The target is a transcriptional regulator from Verrucomicrobiae, possibly a single domain of the protein.

Target sequence, whose residues appear without a prefix: MNLEELGQALRHRRKVAKITQADLADLSGLSVHTLSDLESGKGNPTFEVLAKLCASMGLDIQLVPRAPGAELNE

Starting antibody Fv, with heavy (H:) and light (L:) chains each numbered sequentially: VH: EVQLVESGGGLVQPGGSLRLSCAASGFTFSEYQIHWVRQAPGKGLEWVASIIILLGYTYYADSVKGRFTISADTSKNTAYLQMNSLRAEDTAVYYCARAELDEEDDNIRYFGYWGQGTLVTVSS VL: DIQMTQSPSSLSASVGDRVTITCRASQSIGNALAWYQQKPGKAPKLLIYSASTLQSGVPSRFSGSRSGTDFTLTISSLQPEDFATYYCQQSYLSPRTITFGQGTKVEIK

The predicted pose of the binder on its target:
């Protein structure tokens, strides 16, 4: 996952929750500018910023092992 | 079709309590915001409270903060307004409404669907 | 807080008249303004959202416009069913800043 894909996933979650960027800024303690940058893939958030944002949207951050040999099957 | 139906209004003495219900149908309840808007007799509309159902966040007008609690039960597709320490100035018809977001501007919100309202009268 | 100043508070008009109602925001709200119609004993009904977009099923005689912080609802030819109270509403930038204008009652002359 790269920053563009992360930003799209964050935006998708927000749209499913039916909240504005301003609502999410208020809930997360981040600025609207920071959220706009993150959703567009232009931001490089710290882990603390990402964790705060995900918590505000009811998301967990997980490390998922890759399947052995998945690259060989593509 | 989207429907919202309020219930639980009635006559109550000052200092009393009531719980209003807003039963929802015709849409995915957990994906929306529910708002309460009230109207005193012969007066205009006043926003009271809102809930972001998916995330559980709640907001209140200053006039009701600390006395009213908005909640939702997704298993029943119902929002609630618990009203405590009621005052004469809380006398109003209470509407529930579903907030809509504009698809092009994420910061525009409006109320596309309203219930019929339920009357709360606070009188000695 | 954003204040919405709605005018006039009431007006008398005849069927067929052109009616205009205005709301002024105390600061810029972009297009974040909606108009509602309310008849006695009924819930408000959405007419216009995003300043000028007509809600589905609303007659085309209703229109909305914006000039800066001034917003106008126009009824081009008033019909008998249009005698009602009209409210503007904004919710720009926060769920905690939802405010309505005080209303405009449109009465038969």
């Amino acid at each position: 996952m790269n920053l563009e894909e992360l930003g799209q996933a964050l935006r998708h979650r927000r749209k499913v929750a039916k909240i504005t960027q301003a609502d999410l800024a208020d809930l997360s303690g981040l600025s609207v500018h920071t959220l706009s940058d993150l959703e567009s893939g232009k931001g490089n958030p710290t882990f603390e910023v990402l964790a705060k944002l995900c918590a505000s949207m009811g998301l967990d951050i997980q490390l998922v092992p890759r399947a052995p040999g998945a690259e060989l099957n593509e | 079709e989207v429907q919202l139906v309020e219930s639980g209004g009635g006559l109550v003495q000052p200092g009393g309590s009531l719980r209003l219900s807003c039963a929802a149908s015709g849409f995915t309840f957990s994906e929306y915001q529910i708002h309460w808007v009230r109207q005193a007799p012969g007066k205009g509309l006043e926003w009271v409270a809102s809930i972001i159902i998916l995330l559980g966040y709640t907001y209140y007008a200053d006039s009701v903060k600390g006395r009213f609690t908005i909640s939702a039960d997704t298993s029943k597709n119902t929002a609630y307004l618990q009203m405590n320490s009621l005052r004469a100035e809380d006398t109003a018809v209470y509407y529930c409404a579903r907030a809509e977001l504009d698809e092009e501007d994420d910061n525009i919100r409006y109320f596309g669907y309203w219930g019929q309202g339920t009357l709360v009268t606070v009188s000695s | 807080d954003i204040q919405m100043t709605q005018s006039p508070s009431s007006l008398s008009a005849s069927v067929g008249d052109r009616v205009t109602i205005t709301c002024r925001a105390s600061q810029s709200i972009g297009n974040a303004l909606a108009w509602y119609q309310q008849k006695p004993g009924k819930a408000p009904k959405l007419l216009i959202y995003s300043a000028s977009t007509l809600q589905s099923g609303v007659p085309s005689r209703f229109s909305g416009s914006r000039s800066g912080t001034d917003f106008t609802l126009t009824i081009s030819s008033l019909q008998p069913e249009d005698f009602a109270t009209y409210y503007c509403q904004q919710s720009y930038l926060s769920p905690r800043t939802i405010t309505f204008g005080q209303g405009t009652k449109v009465e038969i002359k």

All structures and outcomes here are computed rather than measured, so every effect on binding is a prediction.

In the first round, is H:Y57I, in CDR-H2, predicted to disrupt the binder's association with the target?

Result: Yes, predicted association is severely disrupted, and the starting design remains the current lead. H:Y57 lies against L27 and S56, both in target helices, and hydrogen-bonds to the S56 backbone. With isoleucine, the complex cannot be placed with confidence, so there are no new contacts to read. A short, branched side chain probably cannot replace tyrosine's combination of a broad ring and a polar tip.

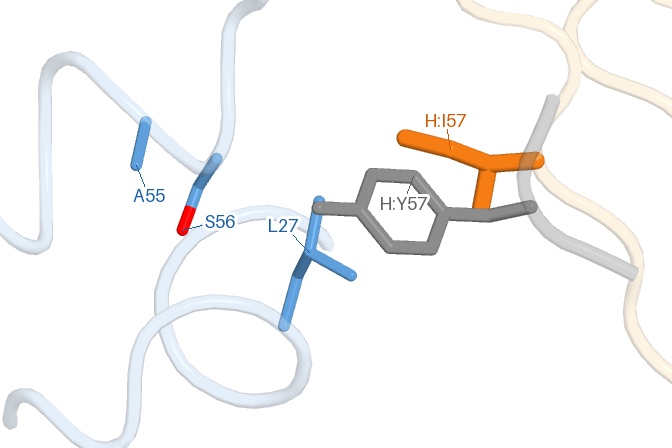
H:Y57I near L27, A55 and S56, with the old side chain in gray, the new one in orange and target residues in blue. Here and below, any dashes link polar atoms that lie close in one sampled model; the discussion ignores those that don't recur across predictions.

Does H:L55Y, in the same loop, weaken or strengthen the modelled grip on the target?

Result: It weakens the modelled grip greatly. H:L55 nestles against A17 and M57, a nonpolar patch well suited to leucine. The tyrosine variant yields no reliable bound arrangement. One plausible reading is that this spot has too little room for a rigid ring and its hydroxyl.

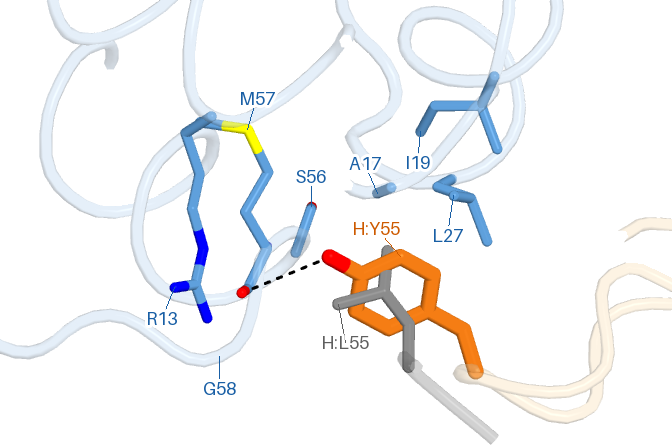
H:L55Y with nearby target residues, including A17, I19 and M57.

Following H:R109N, in CDR-H3, how does predicted binding compare with that of the current lead?

Result: It is comparable, and the lead stands. H:R109 forms a salt bridge with D23, whereas the shorter, neutral asparagine only grazes K18, T20 and D23. Meanwhile, H:L101 picks up a contact with K15. Either that contact offsets the loss or the salt bridge contributes little overall.

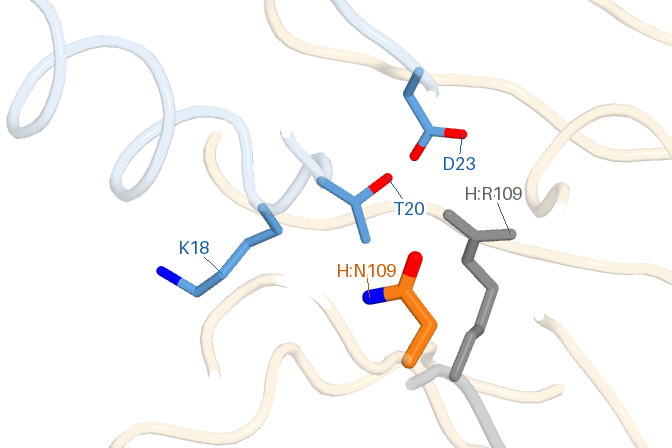
H:R109N beside K18, T20 and D23.

What about H:A99L, at the base of CDR-H3: predicted gain, loss or wash?

Result: A predicted gain, and H:A99L is carried forward in the current lead. The alanine has no stable contact with the target, and even leucine only brushes K18. More happens elsewhere: H:E31 now rests against V16 and hydrogen-bonds to K18 through its own backbone, while H:R109 settles against T20. The larger side chain may fill space beneath the loops and help position its neighbours.

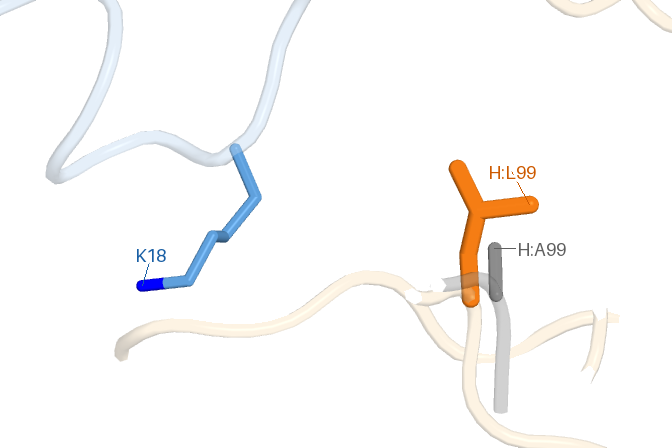
H:A99L next to K18.

Would you expect H:E31I, in CDR-H1, to destabilise the complex?

Result: Yes, the complex is predicted to be less stable, so the lead is unchanged. Isoleucine keeps the contact with V16, but the hydrogen bond from the binder's backbone to K18 disappears. Since isoleucine has the same backbone groups, the effect is presumably indirect, perhaps a small shift in the loop. The substitution also removes a negative charge near a lysine-rich stretch of the target.

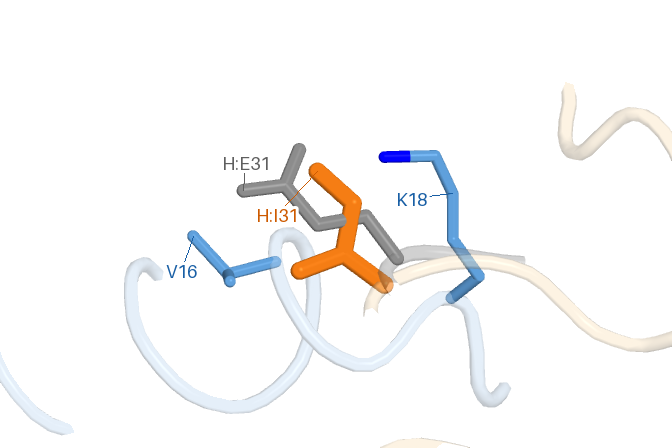
H:E31I beside V16 and K18.

Is the H:E103D variant, altered in CDR-H3, predicted to bind worse than the current lead?

Result: No, its predicted binding is equivalent, and it is not adopted. The glutamate makes only glancing contact with K15, while the aspartate variant hydrogen-bonds to K15 through the binder's backbone. Both residues carry the same charge, and the extra bond brings no evident benefit.

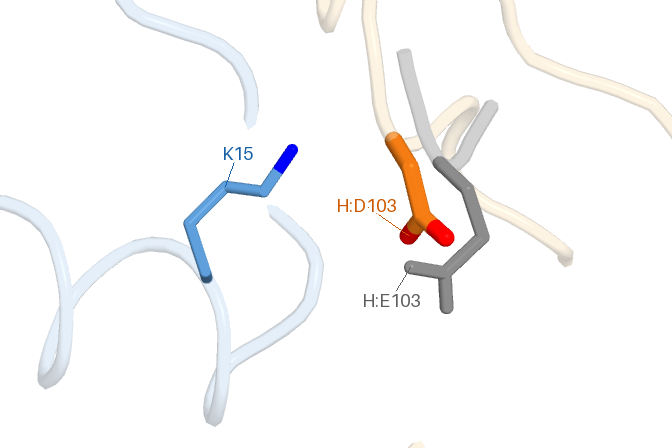
H:E103D next to K15.

Does H:N107Y, further along CDR-H3, disrupt the modelled association?

Result: Yes, the modelled association suffers. H:N107 hydrogen-bonds to the backbone of Q21, whereas tyrosine gives up that bond and leans on T20. A small polar residue can approach exposed backbone closely, and the bulky ring may be an awkward fit where the target's loop turns into a helix.

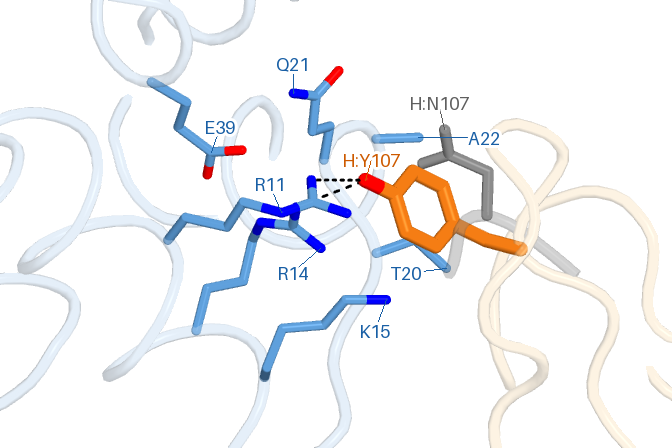
H:N107Y with surrounding target residues, including R14, T20 and Q21.

In this round, is H:D106Q, also in CDR-H3, expected to weaken or strengthen the grip?

Result: It weakens the predicted grip. H:D106 forms salt bridges with R11 and R14, which project from the same face of a helix, and also lies against K15. Glutamine retains only a hydrogen bond to R14. The likely cost is the missing charge, because a neutral amide can hydrogen-bond to an arginine but cannot balance a positive cluster.

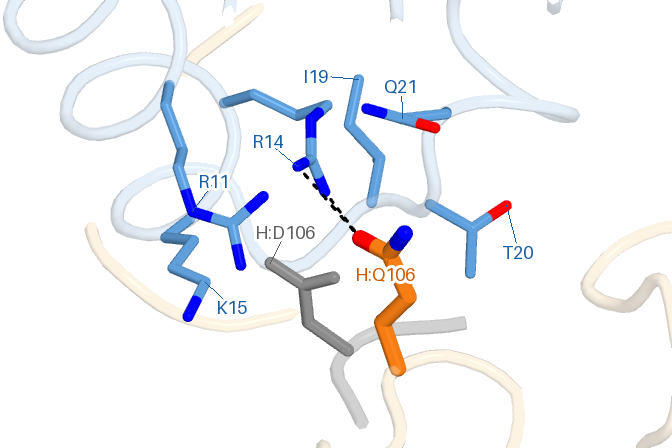
H:D106Q with nearby target residues, including R11, R14 and K15.

With H:D106S instead, how does the binder compare with the current lead?

Result: It is predicted to bind worse, and the aspartate stays. Serine engages none of R11, R14 and K15, and merely skims T20. A longer neutral residue and a smaller one have now both fallen short, which supports the inference that this position needs negative charge.

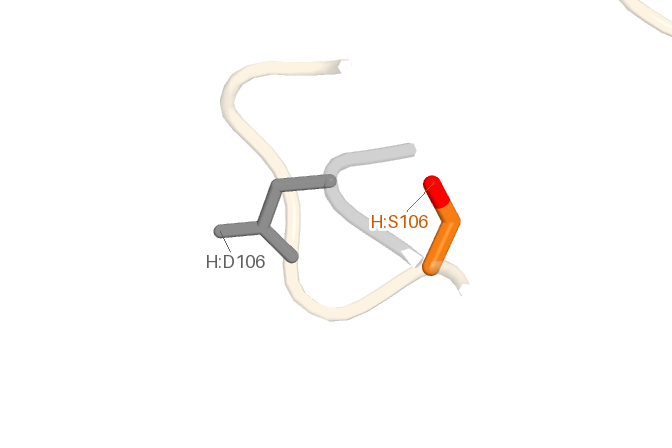
H:D106S, with the old binder overlaid on the new pose and no target residue close enough to be drawn.

Is H:R109Q, in CDR-H3, a predicted gain, loss or wash?

Result: A predicted gain, and H:R109Q joins H:A99L in the current lead. Arginine offers contact with T20 and a salt bridge to D23. Glutamine keeps the T20 contact, reaches D23 with a hydrogen bond, and adds a bond to the K18 backbone. Elsewhere, H:L101 gains contact with K15, and the backbone of H:D106 bonds to R14. Glutamine seems to fit along the K18 to T20 loop better than arginine, with reach that the shorter asparagine lacked in the starting design.

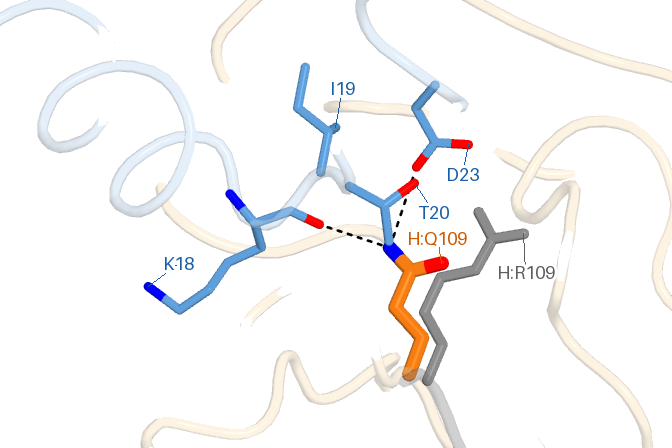
H:R109Q alongside K18, I19, T20 and D23.

Would you expect L:S94R, in CDR-L3, to destabilise the complex?

Result: No, predicted stability stays about the same, and the serine is retained. L:S94 has only slight contact with D23, and arginine has similarly slight contact with D23 and D26. Although a positive side chain looks well matched to these acids, no steady salt bridge forms. Placing opposite charges near each other does not ensure that they pair.

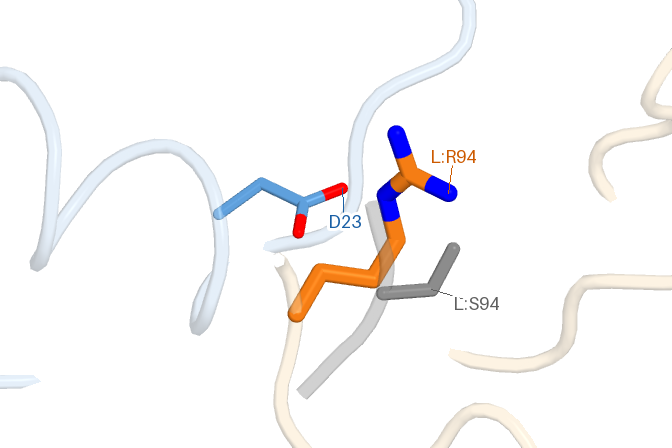
L:S94R near D23.

Is the L:P95K variant, changed at the neighbouring position, worse at binding in the model?

Result: No, modelled binding is equivalent, and the lead stands. The proline ring rests against D23, while lysine finds no lasting partner on the target. The proline's contact therefore appears dispensable, and another positive charge in this loop brings no advantage.

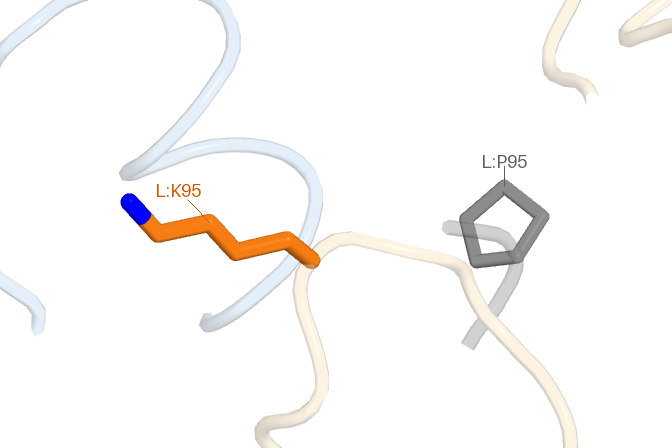
L:P95K, with the old binder superposed on the new pose and no target residue near enough to be shown.

Is L:A32R, in CDR-L1, predicted to disrupt association with the target?

Result: No, predicted association is promoted, and L:A32R enters the current lead alongside H:A99L/H:R109Q. Neither alanine nor arginine makes steady contact with the target, and H:N107 even loses its hydrogen bond to the Q21 backbone. The contacts do not explain this improvement.

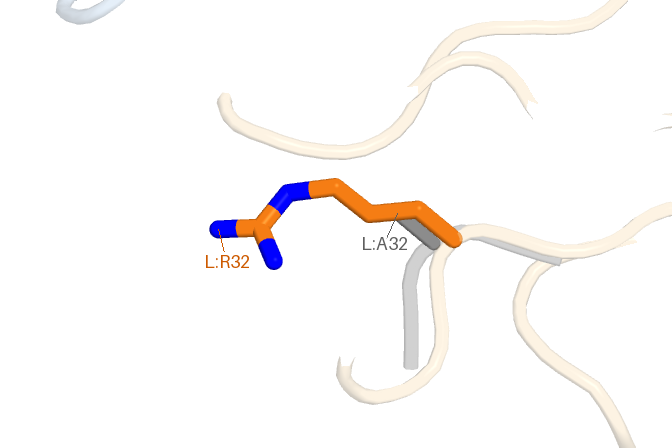
L:A32R, with no target residue close enough to be drawn.

Does H:N107S, in CDR-H3, weaken or strengthen the predicted grip?

Result: Neither, the predicted grip is essentially unchanged, and asparagine stays. In the current lead, H:N107 only grazes T20 and Q21, and serine similarly grazes T20. Since the lead does well without the Q21 bond, the earlier setback with tyrosine may owe more to bulk than to the loss of that bond.

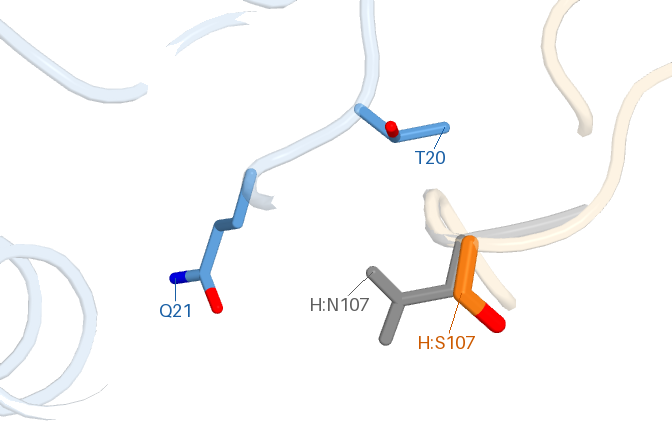
H:N107S near T20 and Q21.

Following H:Q109L, in the same loop, how does computed binding compare with the current lead's?

Result: It is comparable, so glutamine is kept. Leucine preserves the contact with T20 but cannot form the hydrogen bonds to D23 and the K18 backbone. Those bonds thus appear less important than they first looked, or nonpolar packing makes up for them. What glutamine and leucine share is moderate size, no charge and a fit against T20.

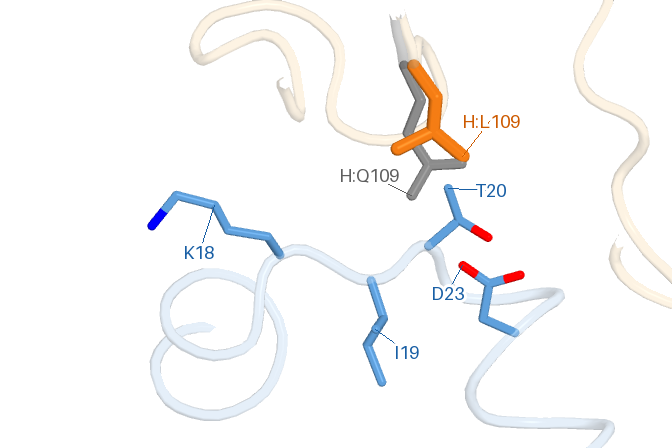
H:Q109L alongside K18, I19, T20 and D23.

What does the model make of H:Y57L, back in CDR-H2: gain, loss or wash?

Result: A predicted loss. Leucine still lies against L27, but the hydrogen bond to the S56 backbone is gone. Together with the isoleucine round, this suggests that hydrophobic contact alone is not enough here. Both substitutions remove the ring and the hydroxyl together, so their separate contributions remain unknown.

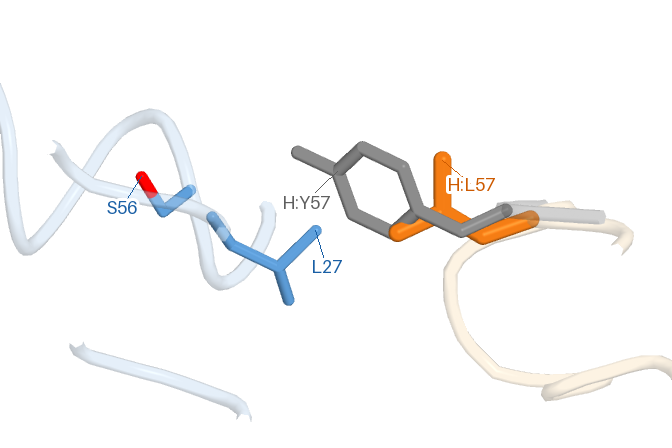
H:Y57L beside L27 and S56.

Would you expect H:Y32Q, in CDR-H1, to destabilise the complex?

Result: No, the complex is predicted to be about as stable, and the lead is unchanged. The tyrosine ring lies against K18, whereas glutamine makes only light contact with it. Aromatic rings often pack well on lysine, but this one seems replaceable, perhaps because H:E31, H:Q33, H:L101 and H:Q109 also engage K18 in the lead.

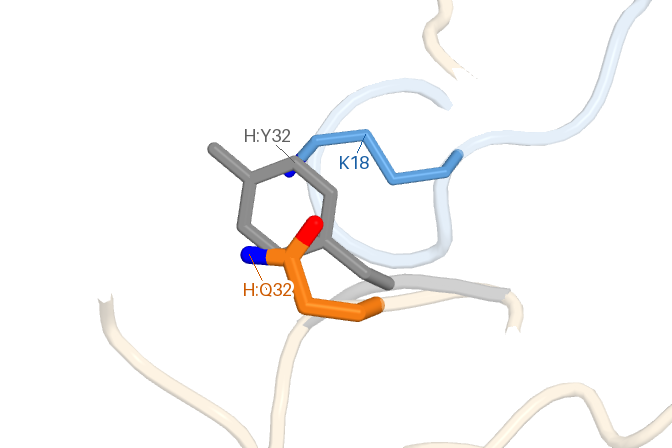
H:Y32Q next to K18.

Is the H:Q109R variant, which returns this CDR-H3 position to arginine, predicted to bind worse than the current lead?

Result: Yes, it is predicted to bind far worse. Arginine keeps the T20 contact and restores the salt bridge to D23, but the bond to the K18 backbone is lost. In addition, H:L101 loses its contact with K15, and H:D106 its salt bridge with R11. Because leucine managed without the K18 bond, the likelier cause is that a long, charged side chain unsettles how CDR-H3 meets the target.

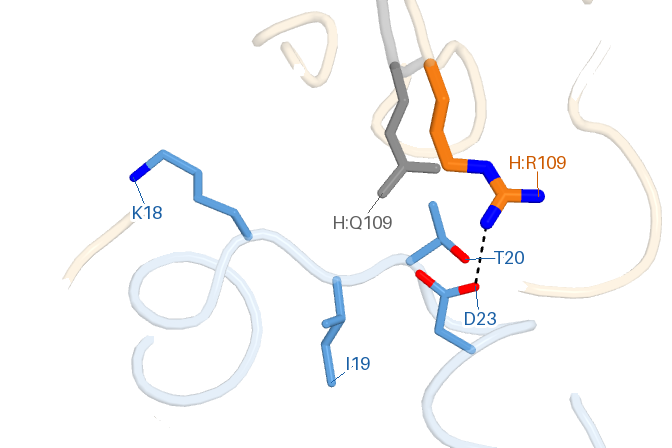
H:Q109R alongside K18, I19, T20 and D23.

The best design overall carries H:A99L/H:R109Q/L:A32R. It is predicted to bind far better than the starting design, and its interface is modelled with confidence.

Final sequence: VH: EVQLVESGGGLVQPGGSLRLSCAASGFTFSEYQIHWVRQAPGKGLEWVASIIILLGYTYYADSVKGRFTISADTSKNTAYLQMNSLRAEDTAVYYCARLELDEEDDNIQYFGYWGQGTLVTVSS VL: DIQMTQSPSSLSASVGDRVTITCRASQSIGNRLAWYQQKPGKAPKLLIYSASTLQSGVPSRFSGSRSGTDFTLTISSLQPEDFATYYCQQSYLSPRTITFGQGTKVEIK

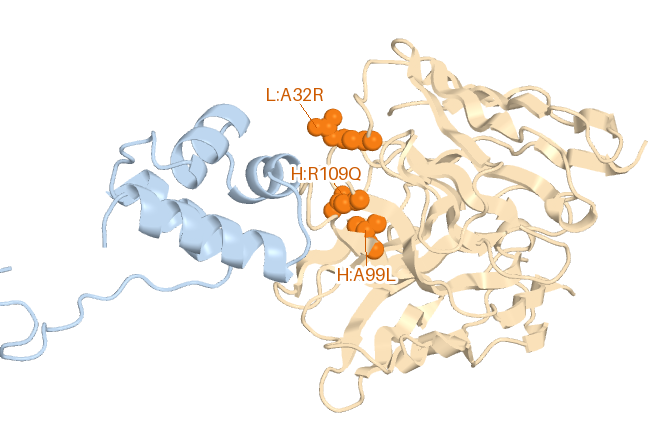
The whole final complex, with the target in pale blue, the binder in pale orange and the side chains that differ from the start as orange spheres.

So what does this target want from a binder? The predictions favor an interface led by the heavy chain and wrapped around the K18 to T20 loop and its flanking helices. CDR-H2 covers a largely nonpolar surface, with H:I52 on I19, H:L54 on R13, V16 and A17, and H:L55 on A17 and M57. Leucine is preferred to tyrosine at H:55, while H:57 favors a tyrosine that both covers L27 and bonds to the S56 backbone. In CDR-H1, glutamate is preferred to isoleucine at H:31, and H:Q33 bonds to the K18 backbone.

In CDR-H3, the predictions favor a negative charge at H:106 facing R11 and R14, a small polar residue at H:107, and a medium-sized neutral one, glutamine or leucine, at H:109 against T20. H:L101 lies across K15, K18 and I19. Leucine at H:99 and arginine at L:32 also help, apparently indirectly, while H:32, H:103, L:94 and L:95 tolerate the substitutions tried. The changes to avoid, by these predictions, are aromatic bulk at H:55 or H:107, an aliphatic residue at H:57, a neutral one at H:106, and arginine at H:109, however attractive its salt bridge to D23 may look.